Interviewer: What surface does this nanobody cover on its target, a fibronectin type III domain-containing protein from the Bacteroidota/Chlorobiota group?

The target sequence is: MKKNNKENRLLPPANLCANKGDLEGEVNLQWDAVKNANCYVIQKTNRKSKNAWSHIDIVGEARYTVNGLLPDSKYFFRVAAMNGNCQGEWSEEIEKKI

The starting nanobody is: QVQLQESGGGLVQAGGSLRLSCAASGSISSINFRGWYRQAPGKEREFVAGISSSGYTLYADSVKGRFTISRDNAKNTVYLQMNSLKPEDTAVYYCAVVGTSTTYFNLNNESLYQYWGQGTQVTVSS

Folding the sequences together gives this model.
């Protein structure tokens, strides 16, 4: 079967939300589950460098609690679905001040 | 700077088992995902199995049900239990750690991995 470059198998996760977690330095992330996703890649950055996204984790559910964040700091988060060995497109970035 | 050291490779008959180990040292708090990769003669390096910091595991289709990845955080070591080995599993097996600064997480893209071990030979005879 022939494929061309128009075939994006996984949509960007929608409705990424960030809420204060139960403990200091925690943020609860939640997003809409993506059809055909096996798991999700989660990244953060503090925007000191445009290309300094740090990998947080890979998880099987459409939610994640980030911990260890510095108080009074601003972070950006993004999520992408994965199926097999490759991820789909990144979600919209979401900002959260800790 | 992370150093990775594999061990546990060797020669085994088909149907047998081996357990590979990958010990990490150095700046280990920055390790978010550890994986096993293998390269057979004349072939490209391919993903075998990986484990995330939260314990989520991933497997290549060719090894599902036969290989199990696990970790011991106290020893900073990841293990690959390989059961029901076949001659096509013959390869050099590498441990690798995902780096940063990539737009897409592609397990088969070698540039994703910042640190690699030296490799350990696994040979499965018929």
């Amino acid at each position: 079967m022939k494929k061309n470059n128009k075939e994006n198998r996984l949509l960007p996760p929608a409705n990424l939300c960030a809420n204060k977690g139960d403990l200091e330095g925690e943020v609860n992330l939640q997003w809409d589950a993506v059809k055909n996703a096996n798991c999700y890649v989660i990244q953060k950055t503090n925007r000191k460098s445009k290309n300094a996204w740090s990998h947080i984790d890979i998880v099987g559910e459409a939610r994640y609690t980030v911990n260890g964040l510095l108080p009074d700091s601003k972070y950006f988060f993004r999520v992408a679905a994965m199926n097999g060995n490759c991820q789909g497109e990144w979600s919209e970035e979401i900002e959260k001040k800790i | 700077q992370v150093q990775l050291q594999e061990s546990g490779g060797g020669l085994v008959q088909a149907g047998g088992s081996l357990r590979l180990s990958c010990a990490a040292s150095g700046s280990i708090s920055s390790i978010n995902f550890r994986g096993w990769y293998r390269q057979a003669p004349g072939k490209e390096r391919e993903f075998v199995a990986g484990i995330s910091s939260s314990g989520y595991t991933l497997y290549a289709d060719s090894v599902k049900g036969r290989f199990t990845i696990s970790r011991d955080n106290a020893k900073n070591t990841v293990y690959l239990q390989m059961n029901s080995l076949k001659p096509e599993d013959t390869a050099v097996y590498y441990c690798a750690v995902v780096g940063t600064s990539t737009t897409y997480f592609n397990l088969n893209n070698e540039s994703l991995y910042q640190y690699w071990g030296q490799g350990t030979q696994v040979t499965v005879s018929s």

Designer: It covers several strands and their neighboring loops. Numbering runs sequentially along each chain, with no antibody scheme. The binder's CDR1 and CDR2 lie along the target strand from H55 to V59, while CDR3 reaches across target V41 and M82 to the loop from N85 to W90. All structures and effects here are computed rather than measured, with each effect coming from a comparison of predicted interfaces.

Interviewer: What does L58F do in the binder's CDR2?

Designer: It is expected to be a much stronger binder, and becomes the running best. Leucine only grazes target C39, I58 and M82, whereas phenylalanine rests against all three. The broader ring probably fills this hydrophobic patch better. Binder T100 also gains contact with target W53, and binder L107 with target M82.

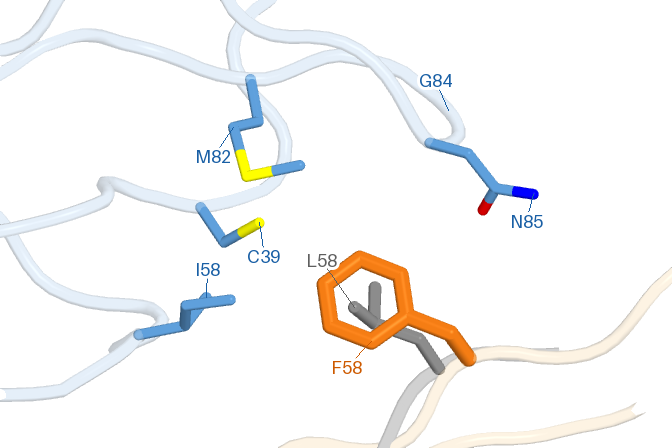
L58F beside target C39, I58 and M82, with the old side chain gray, the new one orange and target residues blue. The close-ups each come from a single predicted structure, whose polar contacts are dashed; the discussion ignores those that don't recur across predictions.

Interviewer: What about N32S+S52T+Y104L+L107T, spread over all three CDRs?

Designer: The predicted effect is strongly negative, so the variant is dropped. In the running best, binder N32 and S52 hydrogen-bond to the target strand, Y104 lies against target Q87 to E89, and L107 touches target M82 and N85. The variant has no reliable placement, so its new contacts are unknown and no single mutation can be blamed.

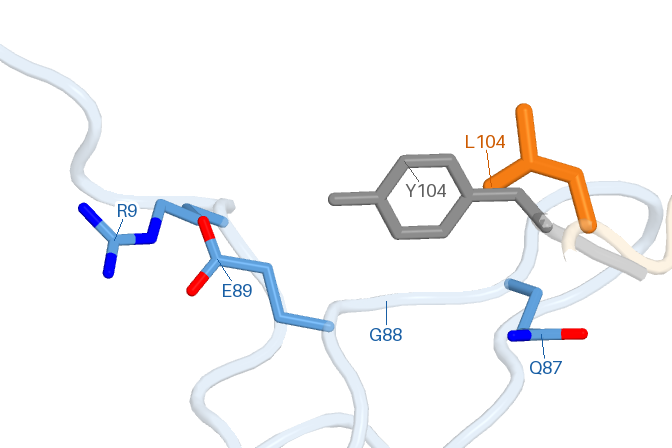
Y104L with target Q87, G88 and E89.

Interviewer: And V98L, at the base of CDR3?

Designer: It is predicted to impair binding and is not kept. Neither side chain touches the target consistently. Further along, binder T100 and S101 lose target W53 and binder Y104 loses target G88, although binder T103 gains a hydrogen bond to target W90. That suggests an indirect effect on how the loop sits.

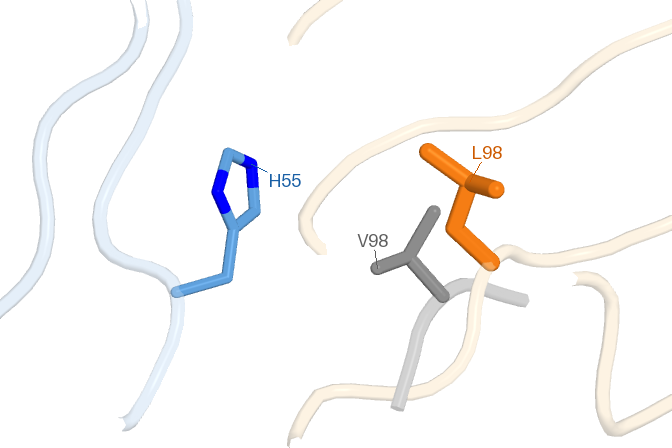
V98L near target H55.

Interviewer: How does T102V fare in CDR3?

Designer: It is predicted to be harmless but no help, so the running best stays. Threonine touches target A52, while valine instead bonds through its backbone to target Q43. Binder T103 gains its bond to target W90, but the loop lets go of target W53 and G88. The gains and losses may cancel.

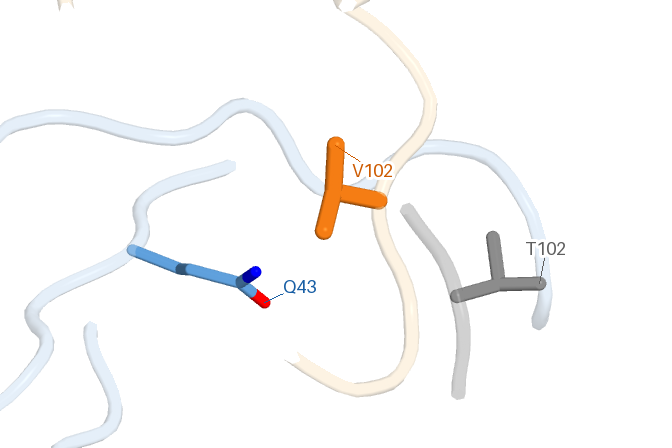
T102V near target Q43, with the old binder laid onto the new pose.

Interviewer: What happens with L107I, further along CDR3?

Designer: The calculation has no real preference, and leucine stays. Both isomers touch target M82 and N85 and share a backbone hydrogen bond with N85, which may be why the branching matters little. Binder T100 loses contact with target W53 at no evident cost.

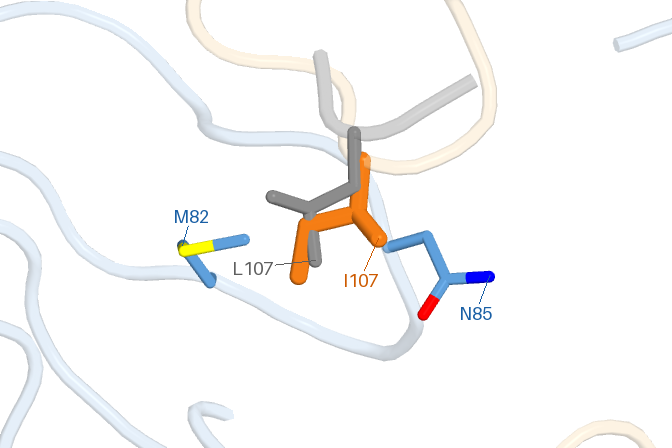
L107I beside target M82 and N85.

Interviewer: What comes of S53P+S54G+Y56P+L107E?

Designer: This variant is expected to be a far weaker binder and is discarded. Binder S53 and S54 normally hydrogen-bond to target D57, and binder Y56 bonds to the backbone of target N38 while covering C39, I58 and G60. No dependable pose emerges for the variant. Proline lacks a backbone NH and glutamate brings charge near target M82, so there are several possible causes, none isolated.

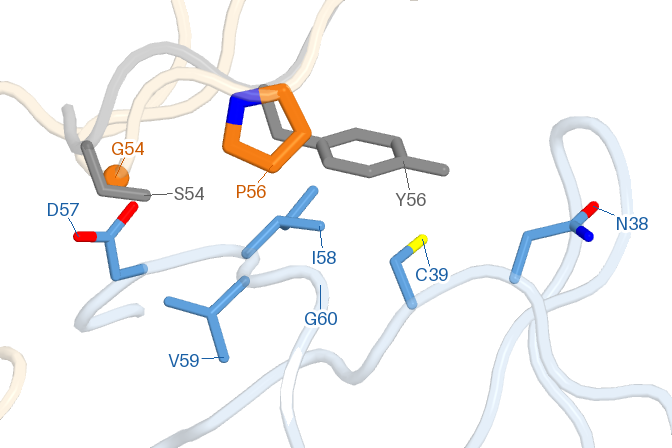
Y56P and S54G near target N38, C39 and D57 to G60, with the variant laid onto the earlier design's pose.

Interviewer: And I31N+S53G+T100P+T102V?

Designer: It is predicted to improve binding, and all four mutations join the running best. In CDR1, N31 brushes target H55 to D57 and Y64, where isoleucine had no lasting contact. Binder G53 keeps the backbone bond to target D57, though the side chains of binder S52 and S54 lose their bonds to it. In CDR3, P100 and V102 trade packing around target A52 and W53 for backbone bonds, P100 to target S54 and V102 to target Q43 and W53. Proline may steady the loop, but the credit belongs to the group, and T102V alone was neutral.

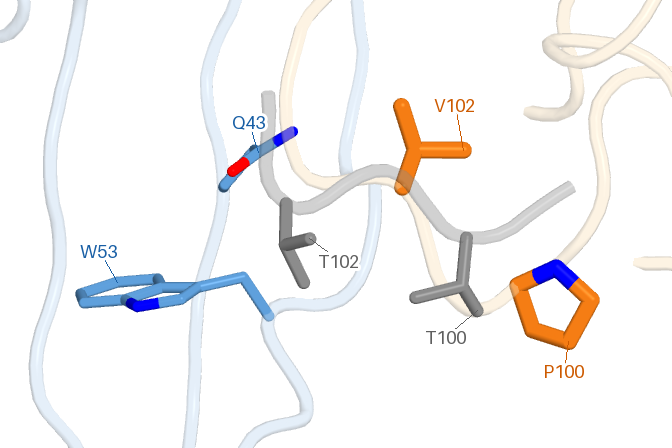
T102V and T100P near target Q43 and W53, with the old binder laid onto the new pose.

Interviewer: What does V98L do on this background?

Designer: Here it is favored by the calculation and carried forward. Leucine now reaches target H55, where valine has no stable contact. Binder L107 also picks up target M82, while binder F105 leaves target H55 and binder N108 loses its bond to target N85. The same mutation was predicted to be harmful earlier, so the altered loop may be what puts leucine within reach.

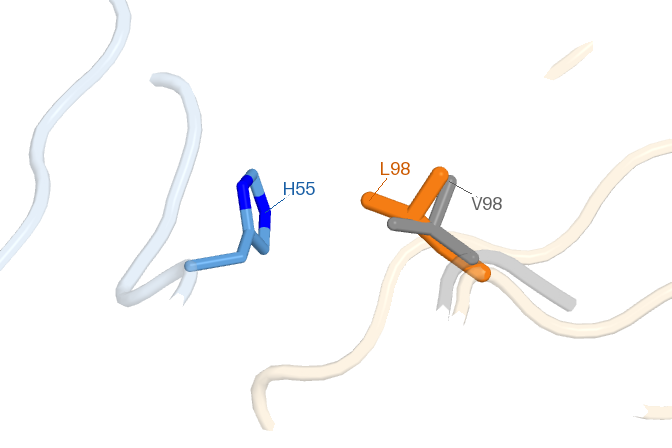
V98L beside target H55.

Interviewer: How about N31I+S52L+S54I+Y104L?

Designer: The calculation heavily disfavors it, and the running best stands. The mutations remove two serine hydroxyls that bond to the backbone of target I58, along with the tyrosine ring resting on target Q87. Losing those polar links could matter, but the variant's position is too uncertain to tell, and four changes come together.

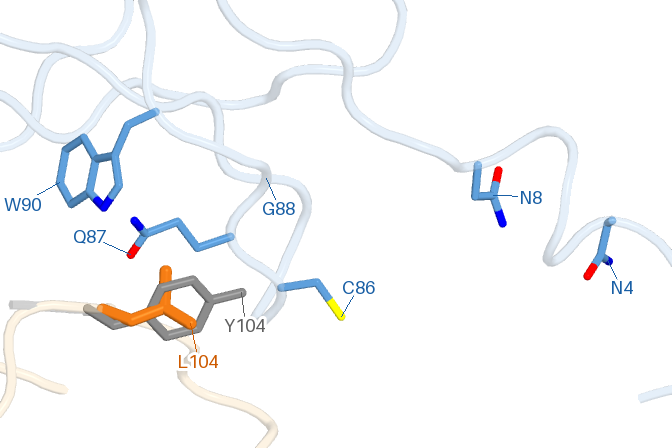
Y104L with target C86, Q87, G88 and W90.

Interviewer: And S52L alone?

Designer: It is predicted to be very harmful and is not kept. Binder S52 sits against target I58 and hydrogen-bonds to its backbone. Leucine cannot make that side-chain bond and probably needs more room than there is, though no trustworthy pose is available to confirm it. This mutation could by itself account for the previous result.

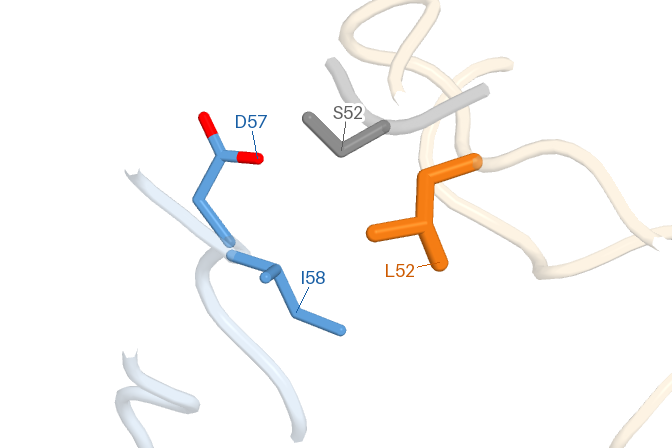
S52L beside target D57 and I58.

Interviewer: What does Y104R bring to CDR3?

Designer: The predicted effect is neutral, so tyrosine stays. Like tyrosine, arginine lies on target Q87, and it adds hydrogen bonds to the backbones of target Q87 and G88 and a salt bridge with target E89. These extra contacts bring no predicted gain, perhaps because exposed polar groups are already well satisfied by water.

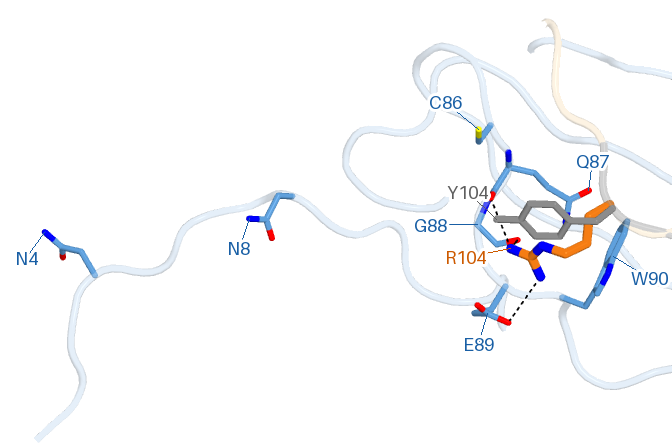
Y104R with target Q87, G88 and E89.

Interviewer: What about N31I+F33Y+Y56I+F58L?

Designer: The variant is predicted to impair binding severely and is set aside. In the running best, binder F33 touches target I58, binder Y56 covers target C39 and G60 and bonds to N38, and binder F58 rests on the hydrophobic patch. The variant finds no convincing pose. Reversing the helpful L58F plausibly contributes, but its share cannot be separated from the others.

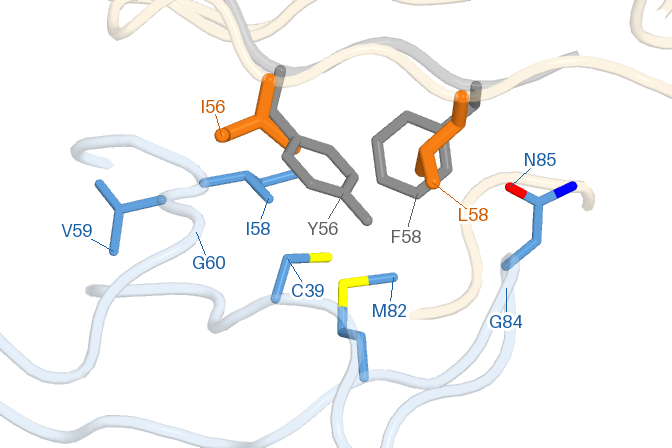
Y56I and F58L near target C39, I58, G60 and M82.

Interviewer: How does S52D+L98F+N106F+L107F compare?

Designer: Its predicted effect is sharply negative, and nothing is carried forward. Binder L98, N106 and L107 normally touch target H55, C86 and M82 respectively, and three phenylalanines might crowd those sites. Aspartate at binder position 52 would also put negative charge near target D57. Both explanations are guesses, since the variant cannot be placed reliably.

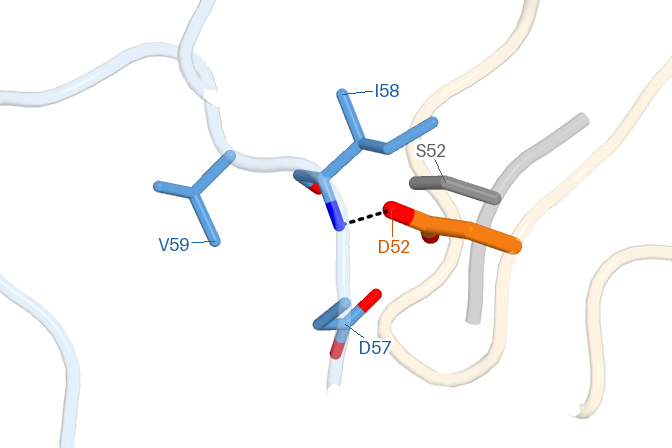
S52D near target D57, I58 and V59.

Interviewer: And F105E, in the middle of CDR3?

Designer: A much weaker binder is expected, so phenylalanine stays. Its ring lies against target V41, I58, M82 and Q87, while its backbone bonds to Q87. Glutamate only skims target N85 to Q87. Binder F58 also loses target M82 and binder N106 loses target C86, although binder N108 regains its bond to target N85. A charged side chain seems unable to replace the ring on this largely hydrophobic surface.

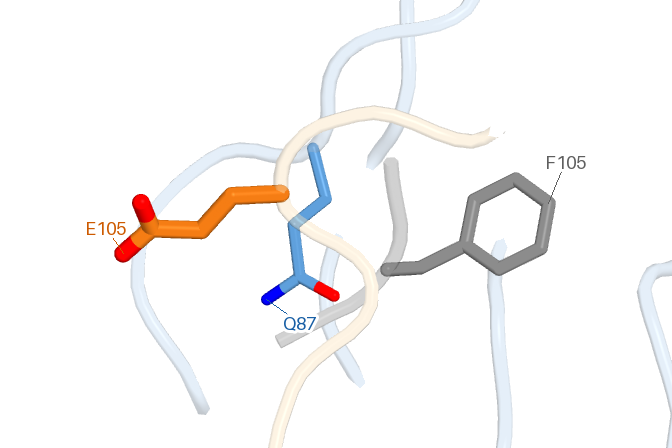
F105E near target Q87, with the old binder laid onto the new pose.

Interviewer: What does L107I do in the present running best?

Designer: It is again predicted to be harmless, with no gain, and leucine remains. Isoleucine keeps the backbone bond and packing with target N85 but loses target M82. That particular contact with M82 therefore seems dispensable.

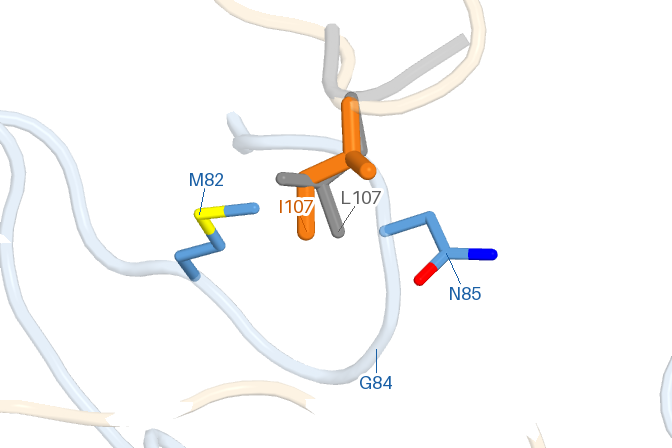
L107I near target M82, G84 and N85.

Interviewer: What about L98Y?

Designer: It is strongly disfavored by the calculation and is not adopted. Tyrosine fails to hold leucine's contact with target H55. Binder F105 also loses a backbone bond to target Q87, and binder N106 and L107 lose target C86 and M82. The bulky ring may displace CDR3, which fits the idea that this position influences the whole loop.

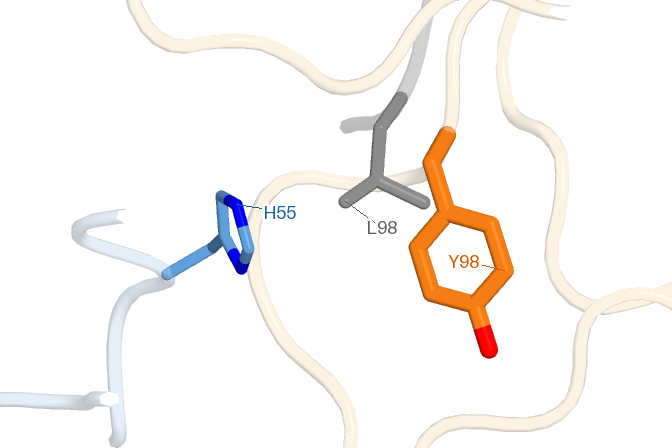
L98Y near target H55.

Interviewer: Which design comes out best overall?

Designer: The one carrying I31N+S53G+L58F+V98L+T100P+T102V. It is expected to be a much stronger binder than the start, and its interface is predicted with confidence.

Its sequence is: QVQLQESGGGLVQAGGSLRLSCAASGSISSNNFRGWYRQAPGKEREFVAGISGSGYTFYADSVKGRFTISRDNAKNTVYLQMNSLKPEDTAVYYCAVLGPSVTYFNLNNESLYQYWGQGTQVTVSS

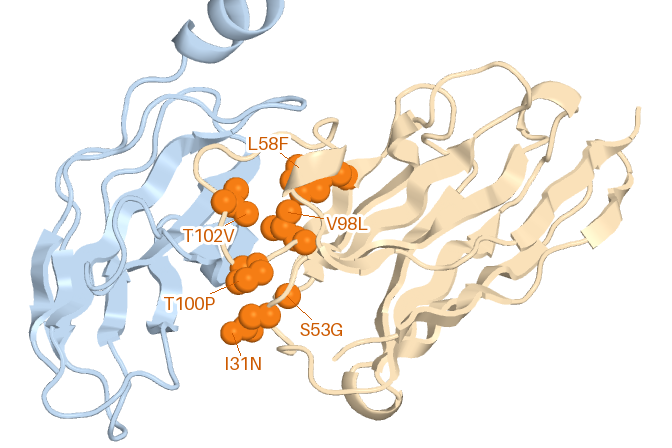
The whole final complex, with the target pale blue, the binder pale orange and side chains that differ from the start as orange spheres.

Interviewer: So what does this target want from a binder?

Designer: The predictions favor aromatic rings on the hydrophobic patch formed by target C39, V41, I58 and M82, supplied by binder F58 and F105. They also favor a small hydrogen-bonding serine at binder position 52, against the backbone of target I58. Binder F33, S54 and Y56 line the same region, though none is tested alone.

In CDR3, the favored design makes backbone bonds to target Q43, W53, H55, N85, Q87 and W90. Leucine at binder position 98 suits target H55, but is favored only once the group including P100 and V102 is present. There is some freedom at binder position 104, which accepts tyrosine or arginine, and at 107, which accepts leucine or isoleucine.

The predictions argue against leucine at binder position 52, tyrosine at 98 and glutamate at 105. They also suggest that extra polar contacts at the rim need not help, and that a mutation's value can depend on the loop around it.